The target is the probable Fe(2+)-trafficking protein of Neisseria meningitidis.

Target sequence: MARMVFCVKLNKEAEGMKFPPLPNELGKRIFENVSQEAWAAWTRHQTMLINENRLSLADPRAREYLAQQMEQYFFGDGADAVQGYVPQ

Starting binder sequence: PSEKEIKDGAEALLWVFFDELQTGSEVDAAERAFRFALENGWDIDALMEYIDEHAKEEHKRIFRRALKEYLKKANQ

Predicted complex (target, then binder):
Amino acid sequence: MARMVFCVKLNKEAEGMKFPPLPNELGKRIFENVSQEAWAAWTRHQTMLINENRLSLADPRAREYLAQQMEQYFFGDGADAVQGYVPQ
Amino acid sequence: PSEKEIKDGAEALLWVFFDELQTGSEVDAAERAFRFALENGWDIDALMEYIDEHAKEEHKRIFRRALKEYLKKANQ
Repeated sequence: MARMVFCVKLNKEAEGMKFPPLPNELGKRIFENVSQEAWAAWTRHQTMLINENRLSLADPRAREYLAQQMEQYFFGDGADAVQGYVPQ
Repeated sequence: PSEKEIKDGAEALLWVFFDELQTGSEVDAAERAFRFALENGWDIDALMEYIDEHAKEEHKRIFRRALKEYLKKANQ
């Protein structure tokens, strides 16, 4: 039986990833909260970011940029998620 | 090579490895990661030593298994 996660990007239960996508804390967070489907969508977006910005994965600044974009893509939604403040 | 260059290379190698692992086999992911490191002129032995010392055991286990399969296949 496939491992199911509540995918924060799709806002529903969906099949989780088989492996963390990164060997760090962000990768663990994604593994626990992001479906394989949502990760595939990010991968297509990441390819566009790399091509449009001429990024090299050998460059730690490029990896930091991609990690920031990745975190925003899955867990960021403007000013809301980590601040926990405003009622509508 | 400086410690910073070794760290940066090891992090890049693992990034490529785990990214490729999502869509391919462990052997293919290992091959892509090592080819990437070689193309950048990095000292593979130094990167492996850094990973053995600093990576979490869970990630090292996955990486070592893939490396073993890659080396076995490359020897054919």

All structures and binding effects described here are predicted by computation; none was measured in a laboratory.

What happens if we mutate Lys56 to Asn in a loop of the binder?

Prediction: Binding weakens, so Lys56 stays. Lysine forms a salt bridge with the target's Glu25, whereas the shorter, uncharged asparagine finds no lasting partner. Losing that charge pair probably contributes, though the binder's Gln22 also loses a hydrogen bond to the backbone of target Pro20.

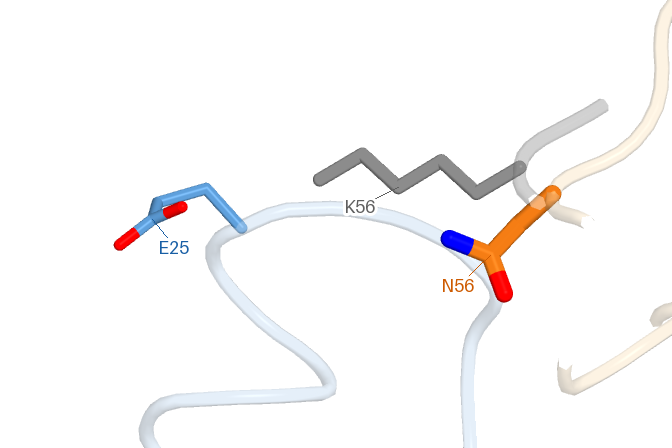
Lys56 to Asn beside target Glu25, with the old side chain gray, the new one orange and target residues blue. Here and below, any dashes link polar atoms that lie close in one sampled model; the text counts only contacts that most of the models share.

What about Asp8 to Asn in helix 1, together with Phe34 to Ile in helix 2?

Prediction: The pair is expected to strengthen binding slightly, and this mutant becomes the parent sequence. Asp8 rests against target Pro60 and hydrogen-bonds through its backbone to target Arg63. Asn8 keeps the Pro60 contact, while its amide bonds to Arg63 and the backbone of target Ala58. Neither residue at 34 engages the target, making Asn8 the likelier cause, though the mutations are not separated.

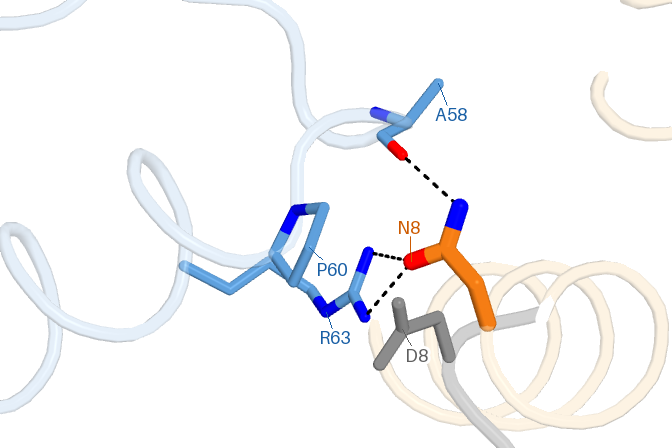
Asp8 to Asn with target Ala58, Pro60 and Arg63.

Does Arg65 to Met, in helix 4, make a difference?

Prediction: Binding is essentially unchanged, and Arg65 is retained. Arginine only grazes target Phe19, and methionine makes no stable contact. New contacts elsewhere, with target Ala58 and Pro20, bring no net benefit.

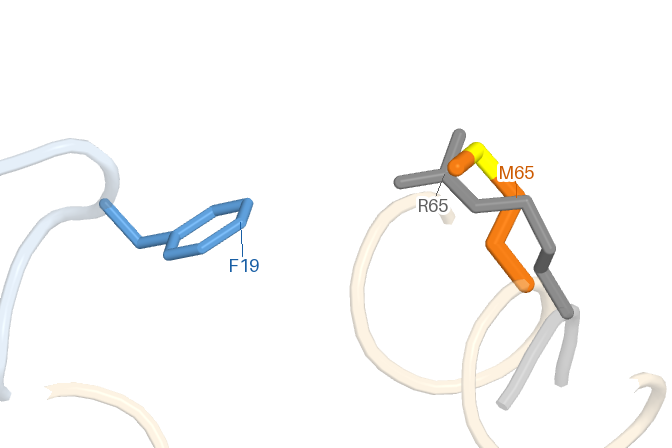
Arg65 to Met near target Phe19.

How does the binder respond to Trp15 to Gln in helix 1, plus Trp42 to Val in a loop?

Prediction: These mutations are expected to weaken binding greatly, and both are dropped. Trp15 nestles among the target's Leu22, Leu57, Arg63, Leu66 and Met70, while Trp42 lies against target Ala58. The mutant cannot be placed reliably on the target, plausibly because so much nonpolar surface is gone.

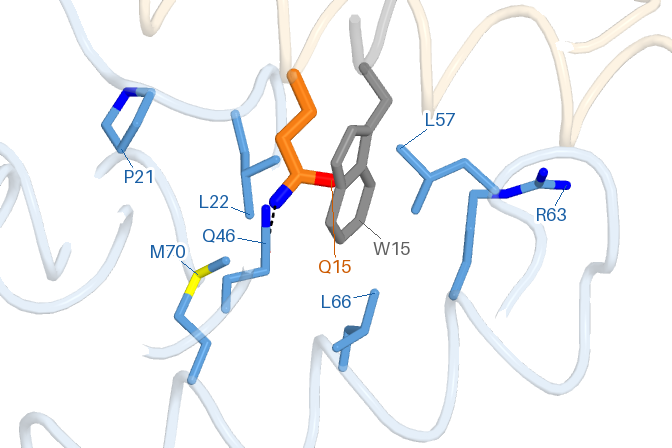
Trp15 to Gln among target Leu22, Leu57, Arg63, Leu66 and Met70.

What if Gln22 to Ile, in helix 1, accompanies Trp42 to Met?

Prediction: Binding is far weaker, so the parent sequence stands. Gln22 touches target Met17 and Trp39 and hydrogen-bonds to the backbone of target Phe19. Isoleucine's side chain cannot form that bond, and methionine removes the broad ring against target Ala58. No dependable bound arrangement emerges, and either mutation could be responsible.

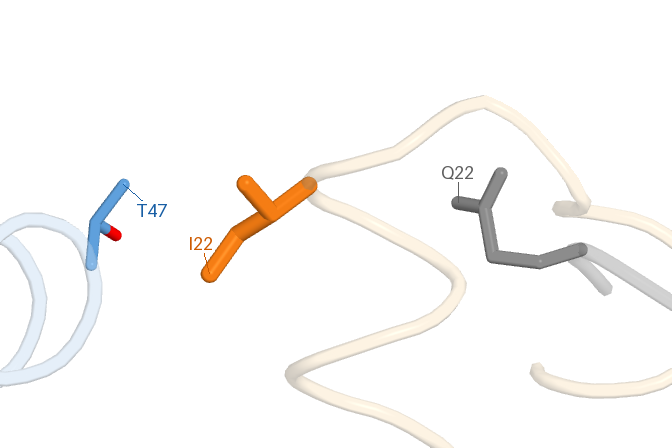
Gln22 to Ile near target Thr47, with the old binder overlaid on the new pose.

How does helix 1 take to Asn8 to Tyr with Trp15 to Tyr?

Prediction: Together they weaken modelled binding sharply, and neither is kept. Position 8 gives up the amide that bonds to target Ala58 and Arg63, and position 15 offers the target's leucines a smaller, more polar ring. Both could matter, but the mutant's placement is too uncertain to say.

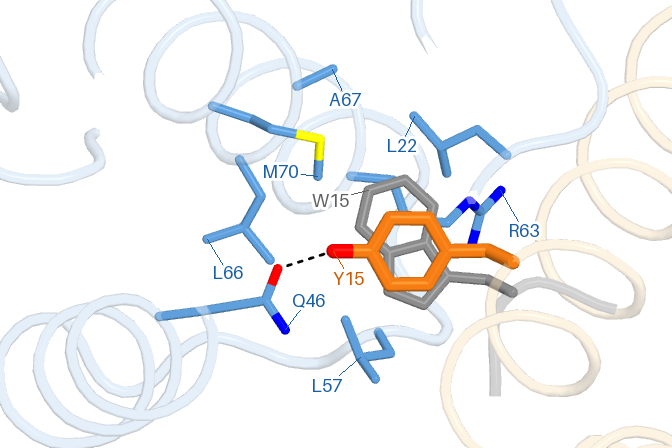
Trp15 to Tyr among target Leu22, Leu57, Leu66 and Met70.

What follows from Phe36 to Val in helix 2?

Prediction: Binding weakens greatly, and Phe36 remains. Phenylalanine covers target Leu57 and Ala58, but valine reaches only Ala58. The binder shifts: Asn8 loses target Ala58 and Pro60, and Glu11 loses its salt bridge to target Arg63. Fresh contacts from binder Asp19 and Gln22 do not compensate, suggesting that the ring helps seat the whole binder.

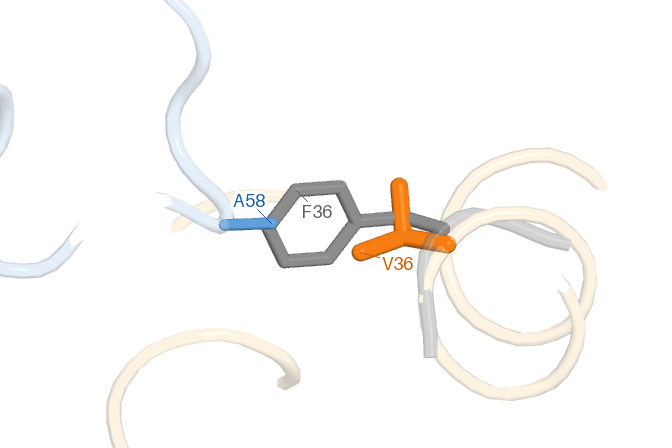
Phe36 to Val beside target Ala58, with the old binder overlaid on the new pose.

And Trp15 to Glu, on its own?

Prediction: This mutation is computed to weaken binding severely and is discarded. Tryptophan's packing gives way to a complex with no well-defined arrangement. The target's leucine-rich patch probably offers little to repay the cost of burying a charge.

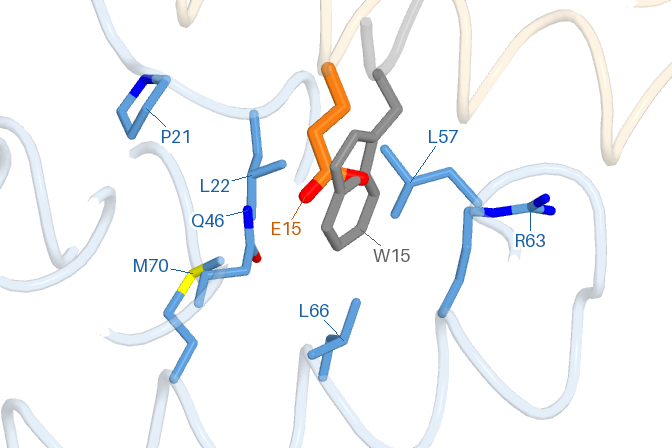
Trp15 to Glu among target Leu22, Leu57, Arg63 and Leu66.

What comes of combining Asn8 to Asp, Glu26 to Pro and Ile34 to Tyr, in helices 1 and 2, with Ile62 to Met in helix 4?

Prediction: Binding weakens, leaving the parent sequence in place. Asp8 loses the bond to the backbone of target Ala58, consistent with aspartate lacking a side-chain hydrogen donor. Pro26 gives up a faint contact with target Phe19, Met62 meets Phe19 as isoleucine does, and position 34 still has no target partner. Their individual effects remain unresolved.

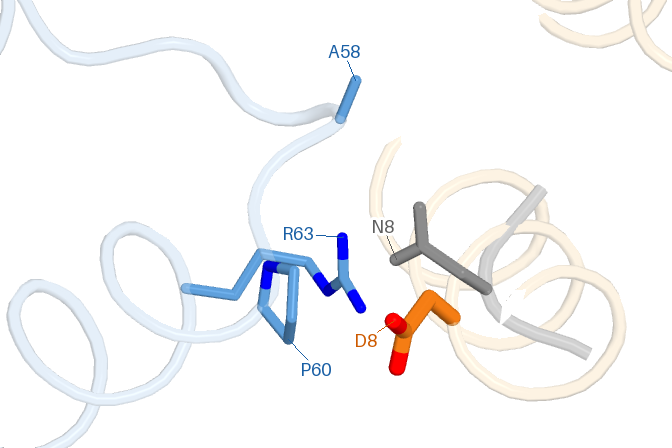
Asn8 to Asp with target Ala58, Pro60 and Arg63.

How does Trp15 to Thr fare?

Prediction: Binding is much weaker, so Trp15 stays, and the mutant has no trustworthy position on the target. Threonine is uncharged, so buried charge cannot be the whole story here. It is probably too small to span the target from Leu22 to Leu57 and Leu66 as tryptophan does.

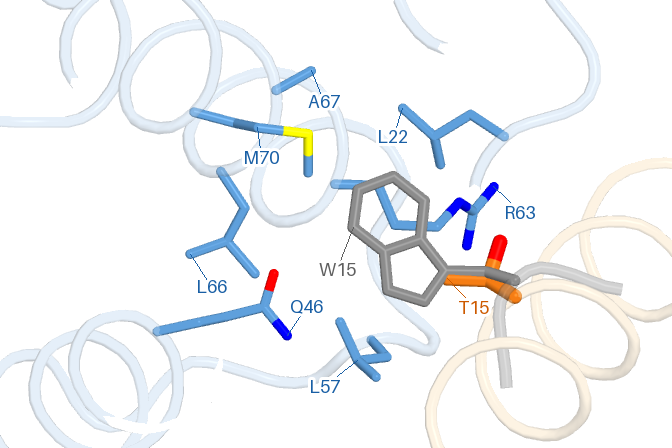
Trp15 to Thr among target Leu22, Leu57, Leu66 and Met70.

What does the added hydroxyl of Phe18 to Tyr do in helix 1?

Prediction: Binding holds about level, and Phe18 is kept. Phenylalanine brushes target Pro20 and Pro21, while tyrosine settles against target Pro23. Meanwhile binder Gln22 loses touch with target Trp39, so gain and loss may cancel.

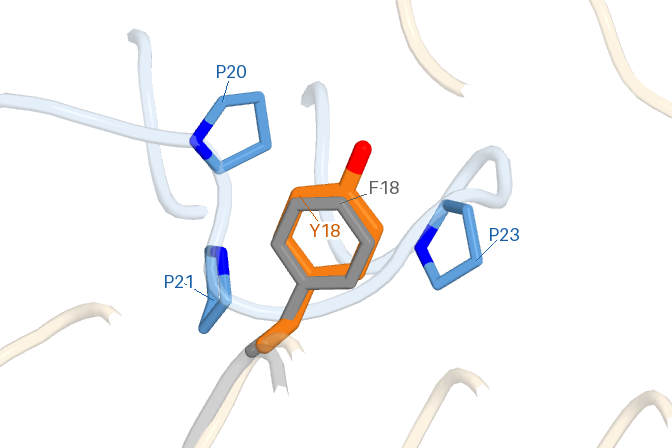
Phe18 to Tyr beside target Pro20, Pro21 and Pro23.

What would you expect from Asn8 to Tyr with Glu11 to Tyr, both in helix 1?

Prediction: The pair is modelled to weaken binding greatly and is set aside. In the parent sequence both residues hold target Arg63, Asn8 by a hydrogen bond and Glu11 by a salt bridge. Bulky, neutral rings seem unlikely to reproduce this, and no reliable complex emerges.

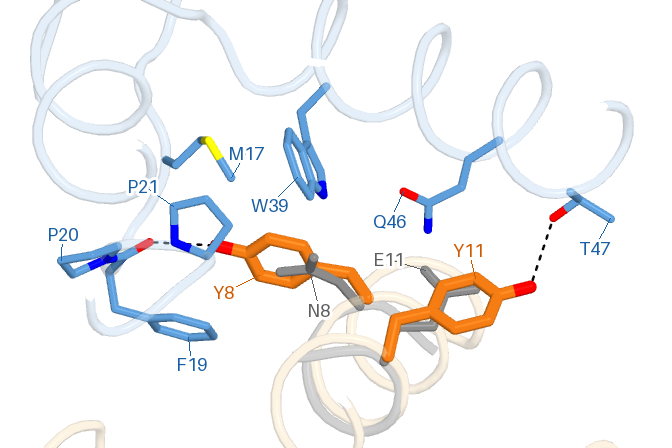
Asn8 to Tyr and Glu11 to Tyr, with target Phe19, Trp39 and Gln46 among the residues drawn and the old binder overlaid on the new pose.

Where does Asp19 to Gln, in helix 1, lead?

Prediction: It is expected to strengthen binding greatly, giving a new parent sequence. Aspartate only skims target Trp39, Thr43 and Gln46. Glutamine lies against Trp39 and hydrogen-bonds to Gln46, while binder Gln22 gains contact with target Pro21. The extra reach probably helps, as may placing a neutral amide beside the aromatic ring.

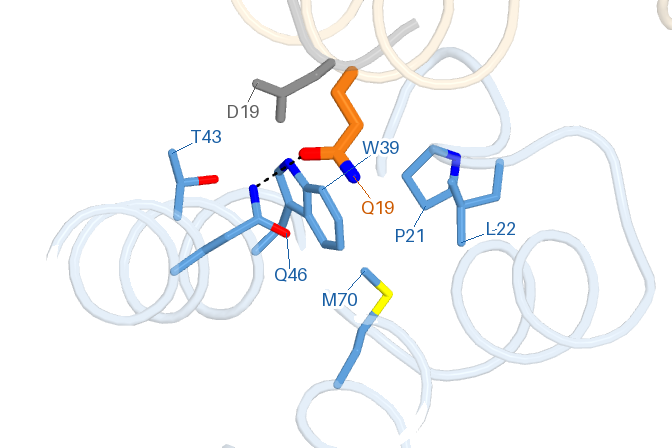
Asp19 to Gln with target Trp39, Thr43 and Gln46.

What about Ala46 to Leu and Leu47 to Val in helix 3, with His59 to Phe and Glu69 to Leu in helix 4?

Prediction: Binding strengthens slightly, and all four mutations enter the parent sequence. Histidine contacts target Pro23, while phenylalanine extends over the target's Pro20, Pro23, Asn24 and Lys28. Binder Glu58 also gains a salt bridge to Lys28. The other mutated positions have no persistent target contacts before or after, which points toward Phe59 without isolating it.

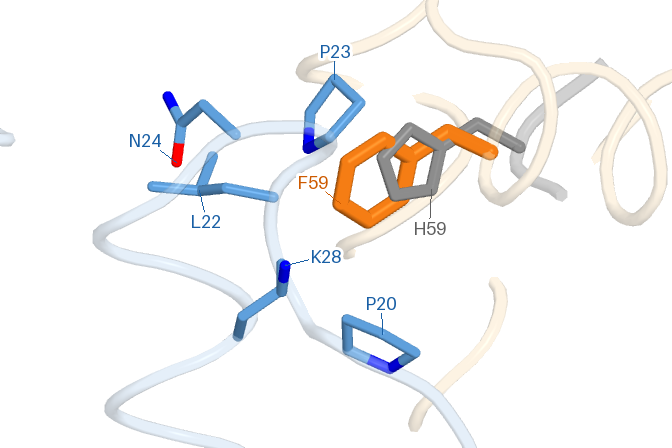
His59 to Phe with target Pro20, Pro23, Asn24 and Lys28.

Do Arg32 to Lys in helix 2 and Met48 to Leu in helix 3 alter anything?

Prediction: Binding hardly changes, and neither is adopted. Both mutations preserve the side chain's general character, and neither position engages the target in either form.

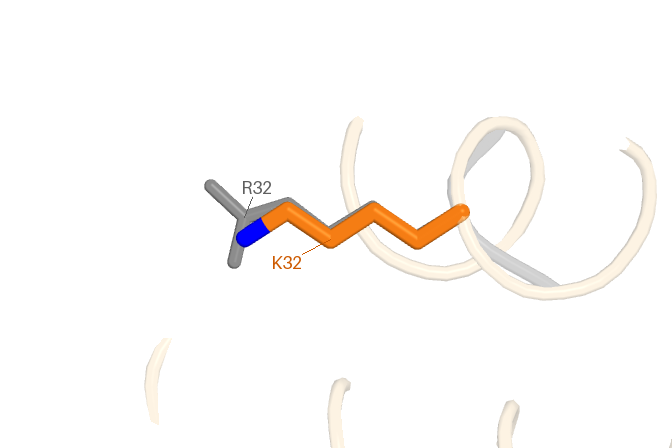
Arg32 to Lys, with no target residue near enough to draw.

What happens with Gln22 to Val?

Prediction: Binding is about the same, so Gln22 stays. Valine keeps contact with target Met17 and Pro21 but loses target Trp39 and the hydrogen bonds to the target backbone at Phe19 and Pro20. Binder Lys56 also loses its salt bridge. A new backbone-to-backbone hydrogen bond between binder Gln19 and target Pro21 may compensate, though the contacts do not fully explain the tie.

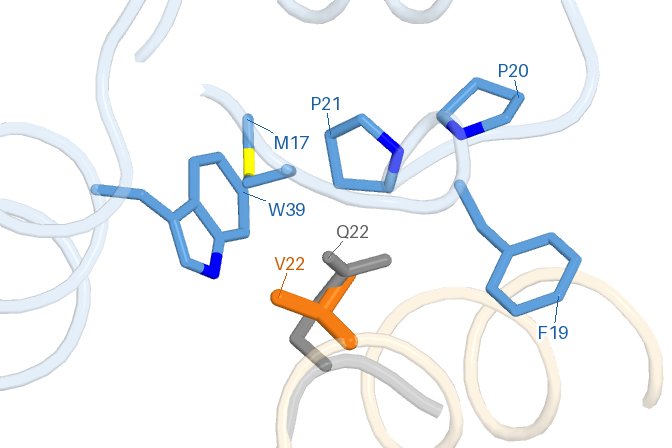
Gln22 to Val with target Met17, Phe19, Pro20, Pro21 and Trp39.

The best design overall is predicted to bind far more strongly than the start. It carries Asp8 to Asn, Asp19 to Gln, Phe34 to Ile, Ala46 to Leu, Leu47 to Val, His59 to Phe and Glu69 to Leu.

Final sequence: PSEKEIKNGAEALLWVFFQELQTGSEVDAAERAIRFALENGWDIDLVMEYIDEHAKEEFKRIFRRALKLYLKKANQ

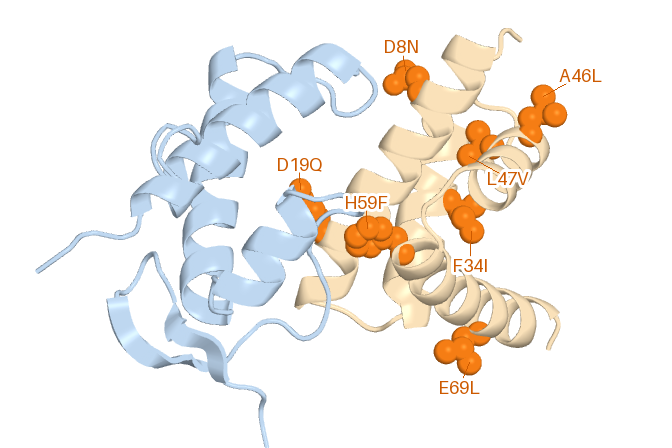
The final complex, with the target pale blue, the binder pale orange and side chains that differ from the start as orange spheres.

So what does this target want from a binder? The predictions favor large aromatic side chains on its nonpolar surface: Trp15 among the target's leucines, and Phe36 over target Leu57 and Ala58. They also favor a long, neutral amide at binder position 19, reaching target Trp39 and Gln46, and a positive charge at 56 facing target Glu25. With less certainty, since the evidence comes from combined mutations, they favor Asn8 and Glu11 around target Arg63, Trp42 on target Ala58, and Phe59 along the target's proline-rich loop.

Binder positions 18, 22, 32, 48 and 65 each tolerate at least one substitution. The predictions argue against small or polar residues at 15, shrinking 36, removing the charge at 56, and placing bulky rings at 8 and 11 together.